# A nanobody against a Salvia dirigent protein

The starting design was a 119-residue nanobody that sat across strands and loops of a dirigent protein from Salvia, leaning mostly on CDR3.

Target sequence: MVLCNGSSLNKKATFRVYLQEILSGPNATLYEVARANITSVSPTNFGQFLVGDDFVTTTPDPNSMRLGRTQGFVAFSDLDELAIALTFTFIFTDGPYRGSSLTIAGRKLVLGKNQEIPIIGGTGGFRLAQGYTISNLVASTPISVTFMYDFFVV

Starting nanobody: EVQLVESGGGVVQPGGSLRLSCAASGSIKHIINMAWYRQAPGKQRELVALIWSTGNIDSADSVKGRFTISRVNAKDTVYLQMNSLRPEDTALYYCYMRRYSGIKFTDYWGQGTLVTVSS

Computed backbone of the complex, before any changes:
Amino acid sequence: MVLCNGSSLNKKATFRVYLQEILSGPNATLYEVARANITSVSPTNFGQFLVGDDFVTTTPDPNSMRLGRTQGFVAFSDLDELAIALTFTFIFTDGPYRGSSLTIAGRKLVLGKNQEIPIIGGTGGFRLAQGYTISNLVASTPISVTFMYDFFVV
Amino acid sequence: EVQLVESGGGVVQPGGSLRLSCAASGSIKHIINMAWYRQAPGKQRELVALIWSTGNIDSADSVKGRFTISRVNAKDTVYLQMNSLRPEDTALYYCYMRRYSGIKFTDYWGQGTLVTVSS
């Protein structure tokens, strides 16, 4: 019998972070690794597969305090809508959750409001984590986009 | 190629109002924001107001309370209602829209519509 009790397990938390994704230039954080034959003519980028290593900040400002990184992959997987299937791990290297990670996986309309993505697990202080996130596109620069992620960890 | 076409500019007295309109000549899918910029002679182009696809609005401090940006859902049309106009609002007003494909941006600019505020 394994008894799991304590703050490092079943940690509940509600917090907001900002994912900074650079789309072009020498410091781009998202790279295409595969595509389907129809991707080049698809208005929804259908079949495009990308790998990313984005950074995470405390505010929408890309120069605000860095909390960590978000690493994973996306595939444009909807023929009709601009939507991605994604798996991202948020790796916290600073701030109150330093040393822990949370992994989300699901579907998101890229431009959709309040997109819900399940938390499928975590490490460290978030071991056995469940819950969900809410994602919104909140800012852009000439070469980057910023997604706000609200975490509801249970 | 899709073009943005502004209308509604003109000459108006201080304290007056104008409504600018901008429409795309065709469909632009996946617009993340629409905006109005202005450029007075000898000055840099500046943001006046921006509306996000979520409905959130950003406006320059100099126009807050006087100008209102709006869009028609499902249409590539953006408006700028300009009230309580001042001589310093005199400028060429440009429509702007940004498309986000999920991996890159495409920016669309209009040719501009002139607003002159003078007695």

Numbering runs sequentially along each chain, with no antibody scheme. Every structure here, and every gain, loss or lack of change, is a computed estimate rather than a measurement.

In CDR3, Y100, I103 and F105 covered a largely hydrophobic surface including target L23, L50, V110 and V145, while R98 and the backbone of S101 supplied hydrogen bonds. From CDR1, H30 met target L82, and I32 met target L111 and L137. W52 of CDR2 rested on target V138 and A139.

## 1. Position 98

Swapping R to K at position 98 was predicted to destabilize the complex. The arginine had hydrogen-bonded to target S140 and the backbone of T141, which the shorter lysine may struggle to bridge. The variant could not be placed reliably, and the starting design remained the current lead.

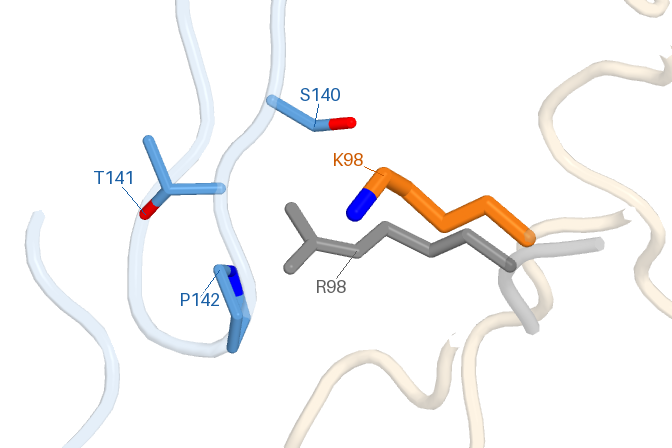
R to K at position 98, with the old side chain gray, the new one orange and target S140, T141 and P142 blue. Each close-up shows one of several predicted models, with close polar atoms joined by dashes; some don't hold up in repeat predictions, and the text doesn't count them.

## 2. Position 102

The modelled interface deteriorated with G to A at position 102. This CDR3 glycine had only grazed target L30, F76, L82 and V110. The loop may need its flexibility or small size, though the variant gave no dependable structure to check.

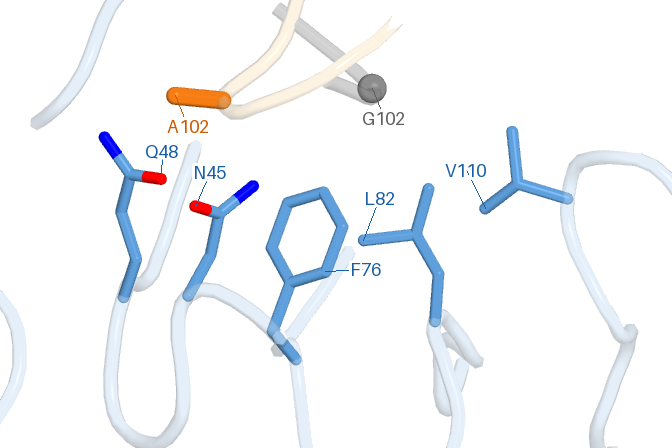
G to A at position 102, overlaid on the earlier pose near target N45, F76 and L82.

## 3. Positions 100 and 105

Together, Y to H at position 100 and F to Y at position 105 were predicted to destabilize the complex greatly. Y100 had lain against target L23, V110, L111 and V145, and F105 against target L23 and the S140–V145 stretch. Added polarity probably suited these greasy surfaces poorly, but the new contacts were uncertain.

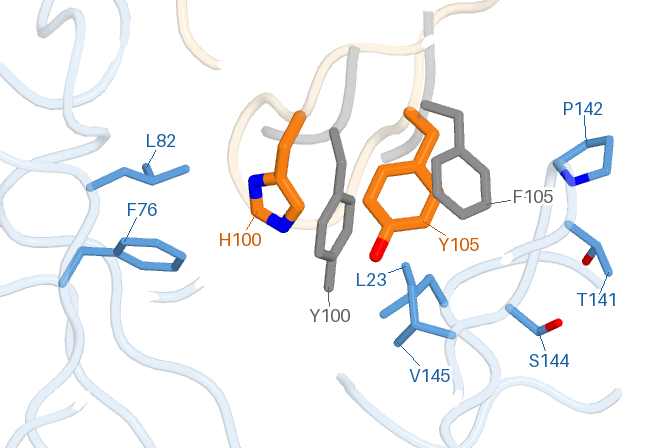
Y to H at position 100 and F to Y at position 105, near target L23, F76 and V145.

## 4. Positions 100 and 103

With Y to N at position 100 and I to W at position 103, the modelled interface deteriorated sharply. No clear placement emerged. Asparagine gave up the ring beside target V110 and L111, and tryptophan may have crowded the isoleucine's site at target Q48, L50 and F76.

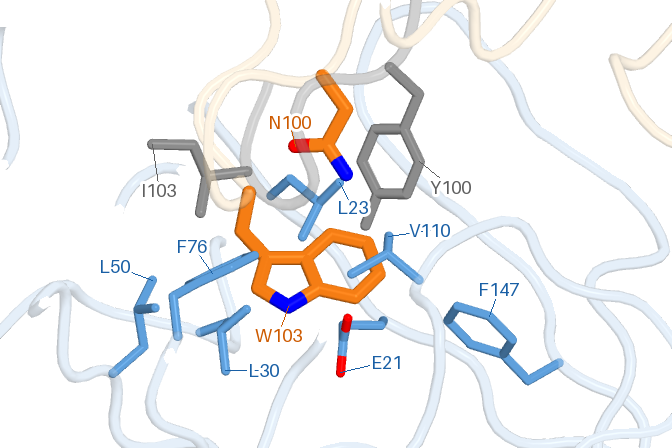
Y to N at position 100 and I to W at position 103, near target L50, F76 and V110.

## 5. Positions 54, 103 and 105

This round combined T to N at position 54, I to V at position 103 and F to T at position 105, and was predicted to destabilize the complex. T54 in CDR2 had only brushed target K113 and L137, so lost hydrophobic bulk in CDR3 seems the likelier cause, although the binding mode was unresolved.

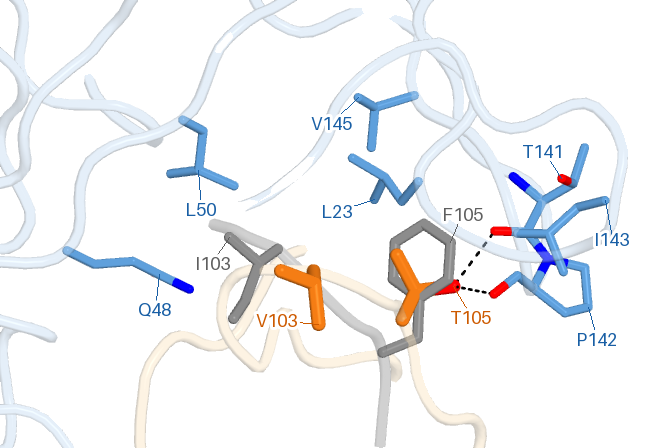
I to V at position 103 and F to T at position 105, near target L23, L50 and P142.

## 6. Positions 32 and 56

The modelled interface improved with I to L at position 32 and N to Y at position 56, and both entered the current lead. L32 kept the contacts with target L111 and L137, and binder Y100 now reached L137 too. Neither residue at binder position 56 engaged the target steadily, so the contacts explain little of the gain.

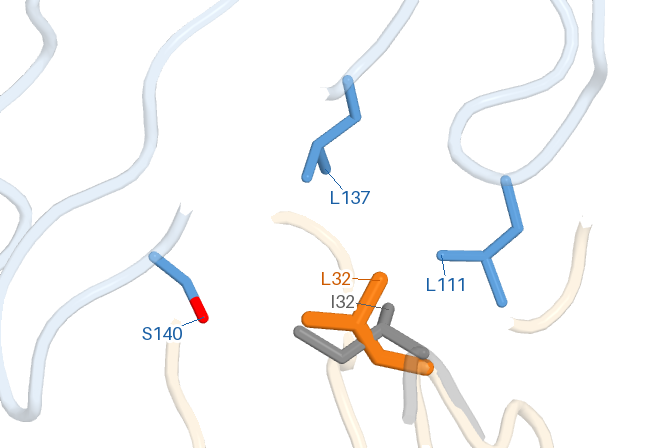
I to L at position 32, near target L111, L137 and S140.

## 7. Position 52

W to F at position 52 was predicted to stabilize the complex greatly, and was carried forward. Both rings covered target L137, V138 and A139, but the surroundings shifted. Binder N33 gained a hydrogen bond to target S140, while binder S53 and T54 reached target L111 and N136, respectively. The smaller ring may have let CDR2 settle closer, outweighing losses in CDR3, where R98 released target S140 and Y100 left target L137 and V145.

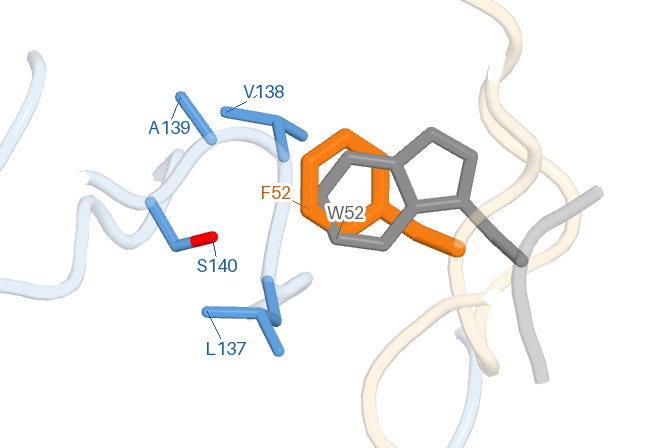
W to F at position 52, near target L137, V138, A139 and S140.

## 8. Positions 31 and 52

Pairing I to A at position 31 with F to A at position 52 made the modelled interface deteriorate severely. I31 in CDR1 had hardly engaged target L111, whereas F52 had covered target L137 through A139. Losing the ring probably mattered more, but the variant's position could not be pinned down.

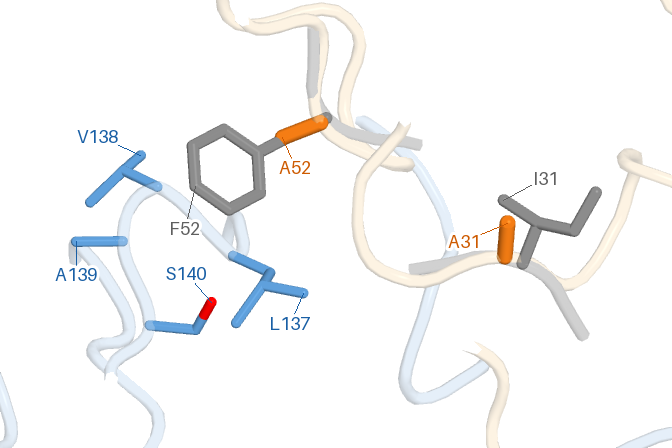
I to A at position 31 and F to A at position 52, overlaid on the earlier pose near target L137 through S140.

## 9. Position 103

I to L at position 103 improved the modelled interface and joined the current lead. The isoleucine had by now been touching target L23 and L50. Leucine kept both and added target L30, suggesting that branching farther from the backbone fitted this leucine cluster better.

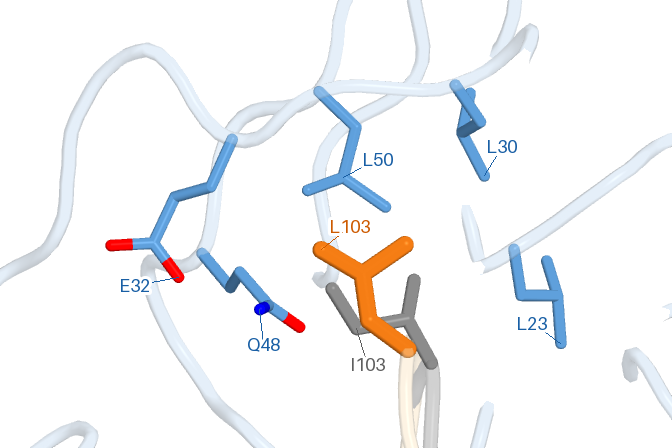
I to L at position 103, near target L23, L30 and L50.

## 10. Positions 56, 103 and 105

Y to N at position 56, L to I at position 103 and F to M at position 105 were predicted to destabilize the complex strongly. In the current lead, Y56 had come to lie across target N136, V138 and M148; asparagine only skimmed V138. I103 lost target L23 and L30, and M105 kept target P142 but lost L23, I143 and V145. Any of these thinner contacts could have contributed.

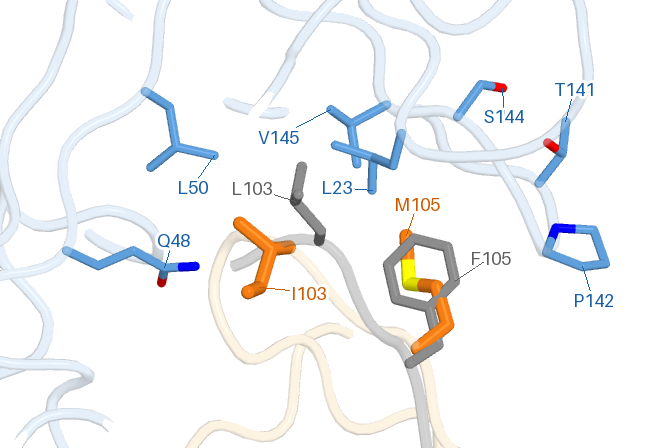
L to I at position 103 and F to M at position 105, near target L23, L50 and P142.

## 11. Positions 98, 102 and 105

After R to L at position 98, G to S at position 102 and F to Y at position 105, the modelled interface deteriorated badly. Leucine could not replace arginine's hydrogen bond to the target T141 backbone, and the other swaps added hydroxyls near hydrophobic surface. Without a trustworthy structure, these remain only possible causes.

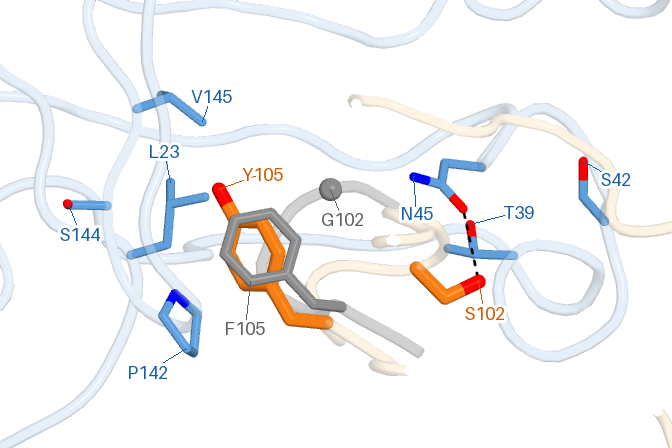
G to S at position 102 and F to Y at position 105, near target L23, N45 and P142.

## 12. Positions 32, 53 and 98

The combination of L to H at position 32, S to A at position 53 and R to M at position 98 was predicted to destabilize the complex markedly. It removed side chains that had hydrogen-bonded to the target backbone at L111 and T141, and put a polar ring where leucine had met target L111 and L137. Each may have hurt; the resulting arrangement was unclear.

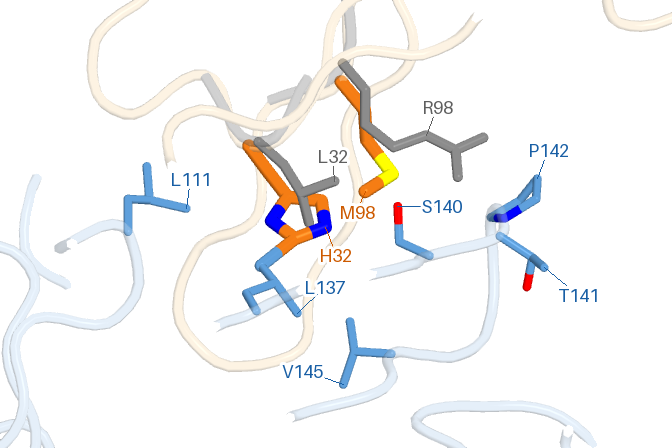
L to H at position 32 and R to M at position 98, near target L111, L137 and T141.

## 13. Positions 32 and 56

With L to W at position 32 and Y to H at position 56, the modelled interface deteriorated steeply. The nanobody found no convincing seat. Tryptophan was perhaps too large beside target L111 and L137, and histidine offered less hydrophobic surface to target V138 and M148.

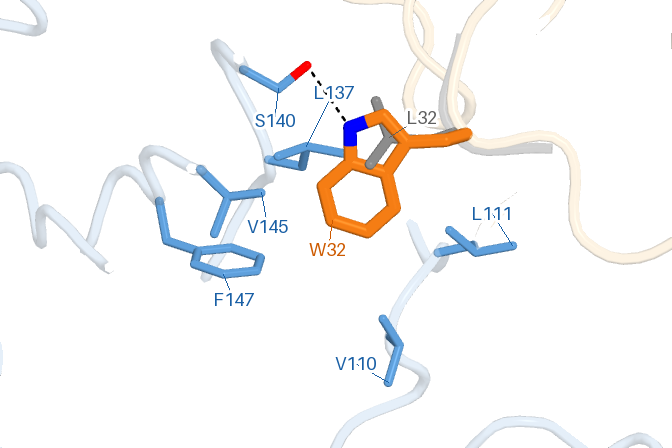
L to W at position 32, near target V110, L111 and L137.

## 14. Positions 56 and 103

Y to S at position 56 with L to I at position 103 was predicted to destabilize the complex greatly. Serine made no lasting contact, and neighbouring binder T54 lost its packing against target N136 and L137. Isoleucine traded target L23 and L30 for Q48 and F76. Extra contacts from binder Y100 apparently did not compensate.

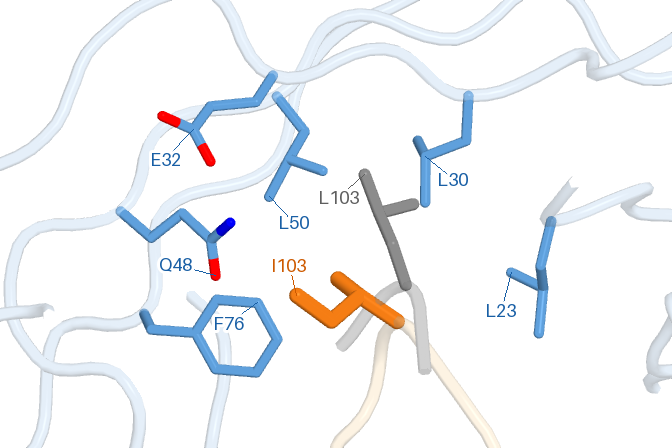
L to I at position 103, near target L23, L30, Q48 and F76.

## 15. Positions 32, 100 and 105

This round brought L to F at position 32, Y to K at position 100 and F to E at position 105, and the modelled interface deteriorated drastically. The nanobody sat differently, with all three new residues meeting target S24 and E105 also hydrogen-bonding to the target G25 backbone. The cost of burying charges on hydrophobic surface may have driven the move.

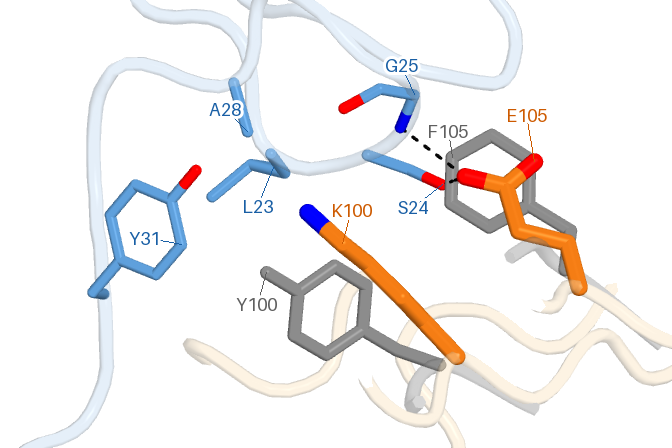
Y to K at position 100 and F to E at position 105, near target L23, S24 and G25, with the old binder overlaid on the new pose.

## 16. Position 103

On its own, L to Y at position 103 was predicted to destabilize the complex. Tyrosine retained target L50 but lost L23 and L30. Binder S101 and G102 gained hydrogen bonds to target N45, yet the fit against the leucine cluster seems to have mattered more.

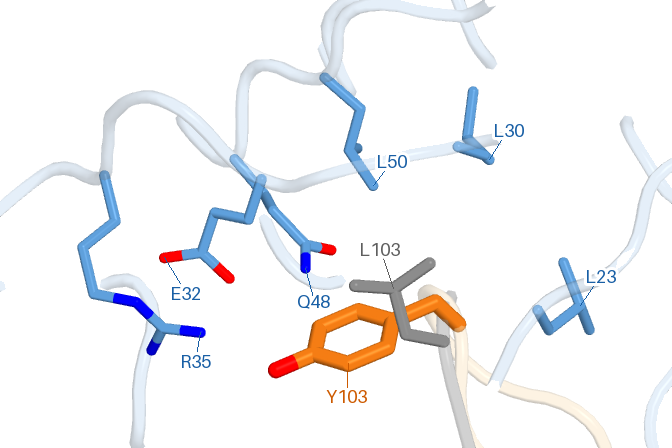
L to Y at position 103, near target L23, L30 and L50.

## 17. Positions 52, 56 and 103

Under F to Y at position 52, Y to L at position 56 and L to I at position 103, the modelled interface deteriorated sharply. Y52 kept the ring contacts and added a hydrogen bond to the target S140 backbone. However, L56 reached only target V138, binder T54 let go of target N136 and L137, and I103 again missed target L23 and L30. Those losses probably outweighed the new bond.

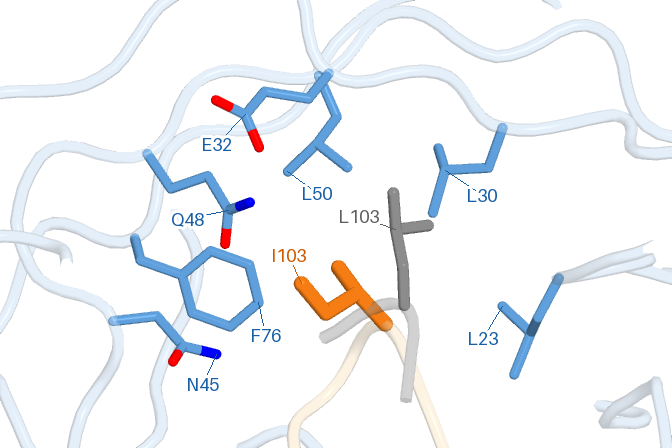
L to I at position 103, near target L23, L30, Q48 and L50.

## 18. Positions 29, 55 and 105

K to R at position 29, G to D at position 55 and F to L at position 105 were predicted to stabilize the complex, and were kept. Two previously unengaged positions joined in: R29 in CDR1 met target P43, and D55 in CDR2 formed a salt bridge with target K113. L105 preserved the contacts with target L23, P142, I143 and V145, while binder R98 regained its hydrogen bond to target S140. No single swap can take the credit.

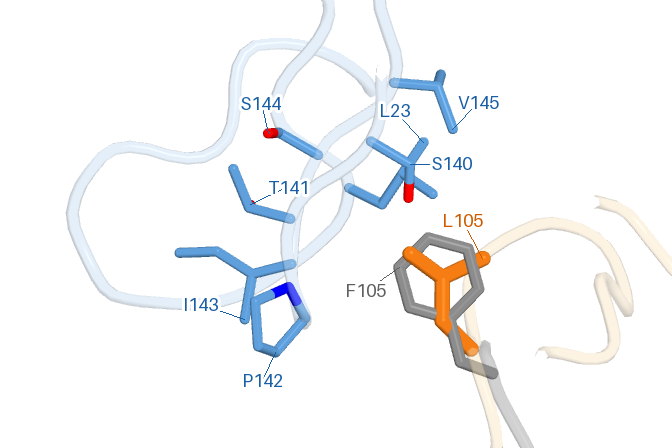
F to L at position 105, near target L23, P142, I143 and V145.

## The resulting design

Round 18 gave the best design overall, with a confidently modelled interface predicted to be far better than the starting one. It carried R29, L32, F52, D55, Y56, L103 and L105.

Final nanobody: EVQLVESGGGVVQPGGSLRLSCAASGSIRHILNMAWYRQAPGKQRELVALIFSTDYIDSADSVKGRFTISRVNAKDTVYLQMNSLRPEDTALYYCYMRRYSGLKLTDYWGQGTLVTVSS

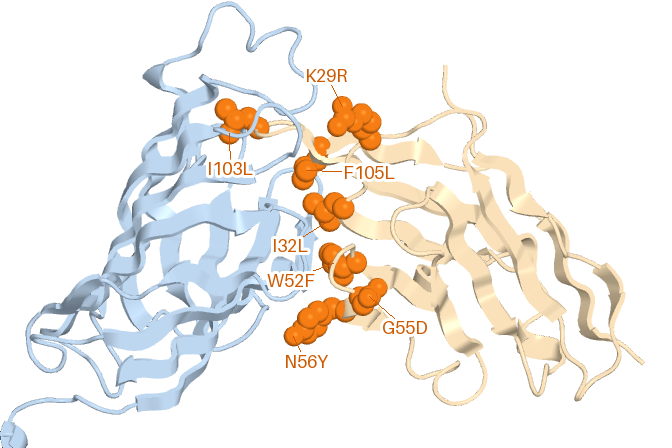
The whole final complex, with the target pale blue, the binder pale orange and side chains that differ from the start as orange spheres.

## What this target wants

The predictions favor well-fitted hydrophobic side chains at the core. In CDR3, that means tyrosine at 100 against target V110 and L111, leucine at 103 against target L23, L30 and L50, and leucine or phenylalanine at 105 against target P142, I143 and V145. Along the target's N136–A139 strand, they favor binder leucine at 32, phenylalanine over tryptophan at 52, and tyrosine at 56, although 32 and 56 were never changed alone.

Around that core, they favor keeping binder R98 for hydrogen bonds to target S140 and T141, and glycine at 102. Binder S53 and T54 bond to the target backbone, and an acid at 55 facing target K113 may help. The predictions argue against lysine at 98, alanine at 102 and tyrosine at 103. On evidence from combined swaps only, they also discourage rings at 32, small residues at 52 or 56, and more polar or charged replacements at 100 and 105.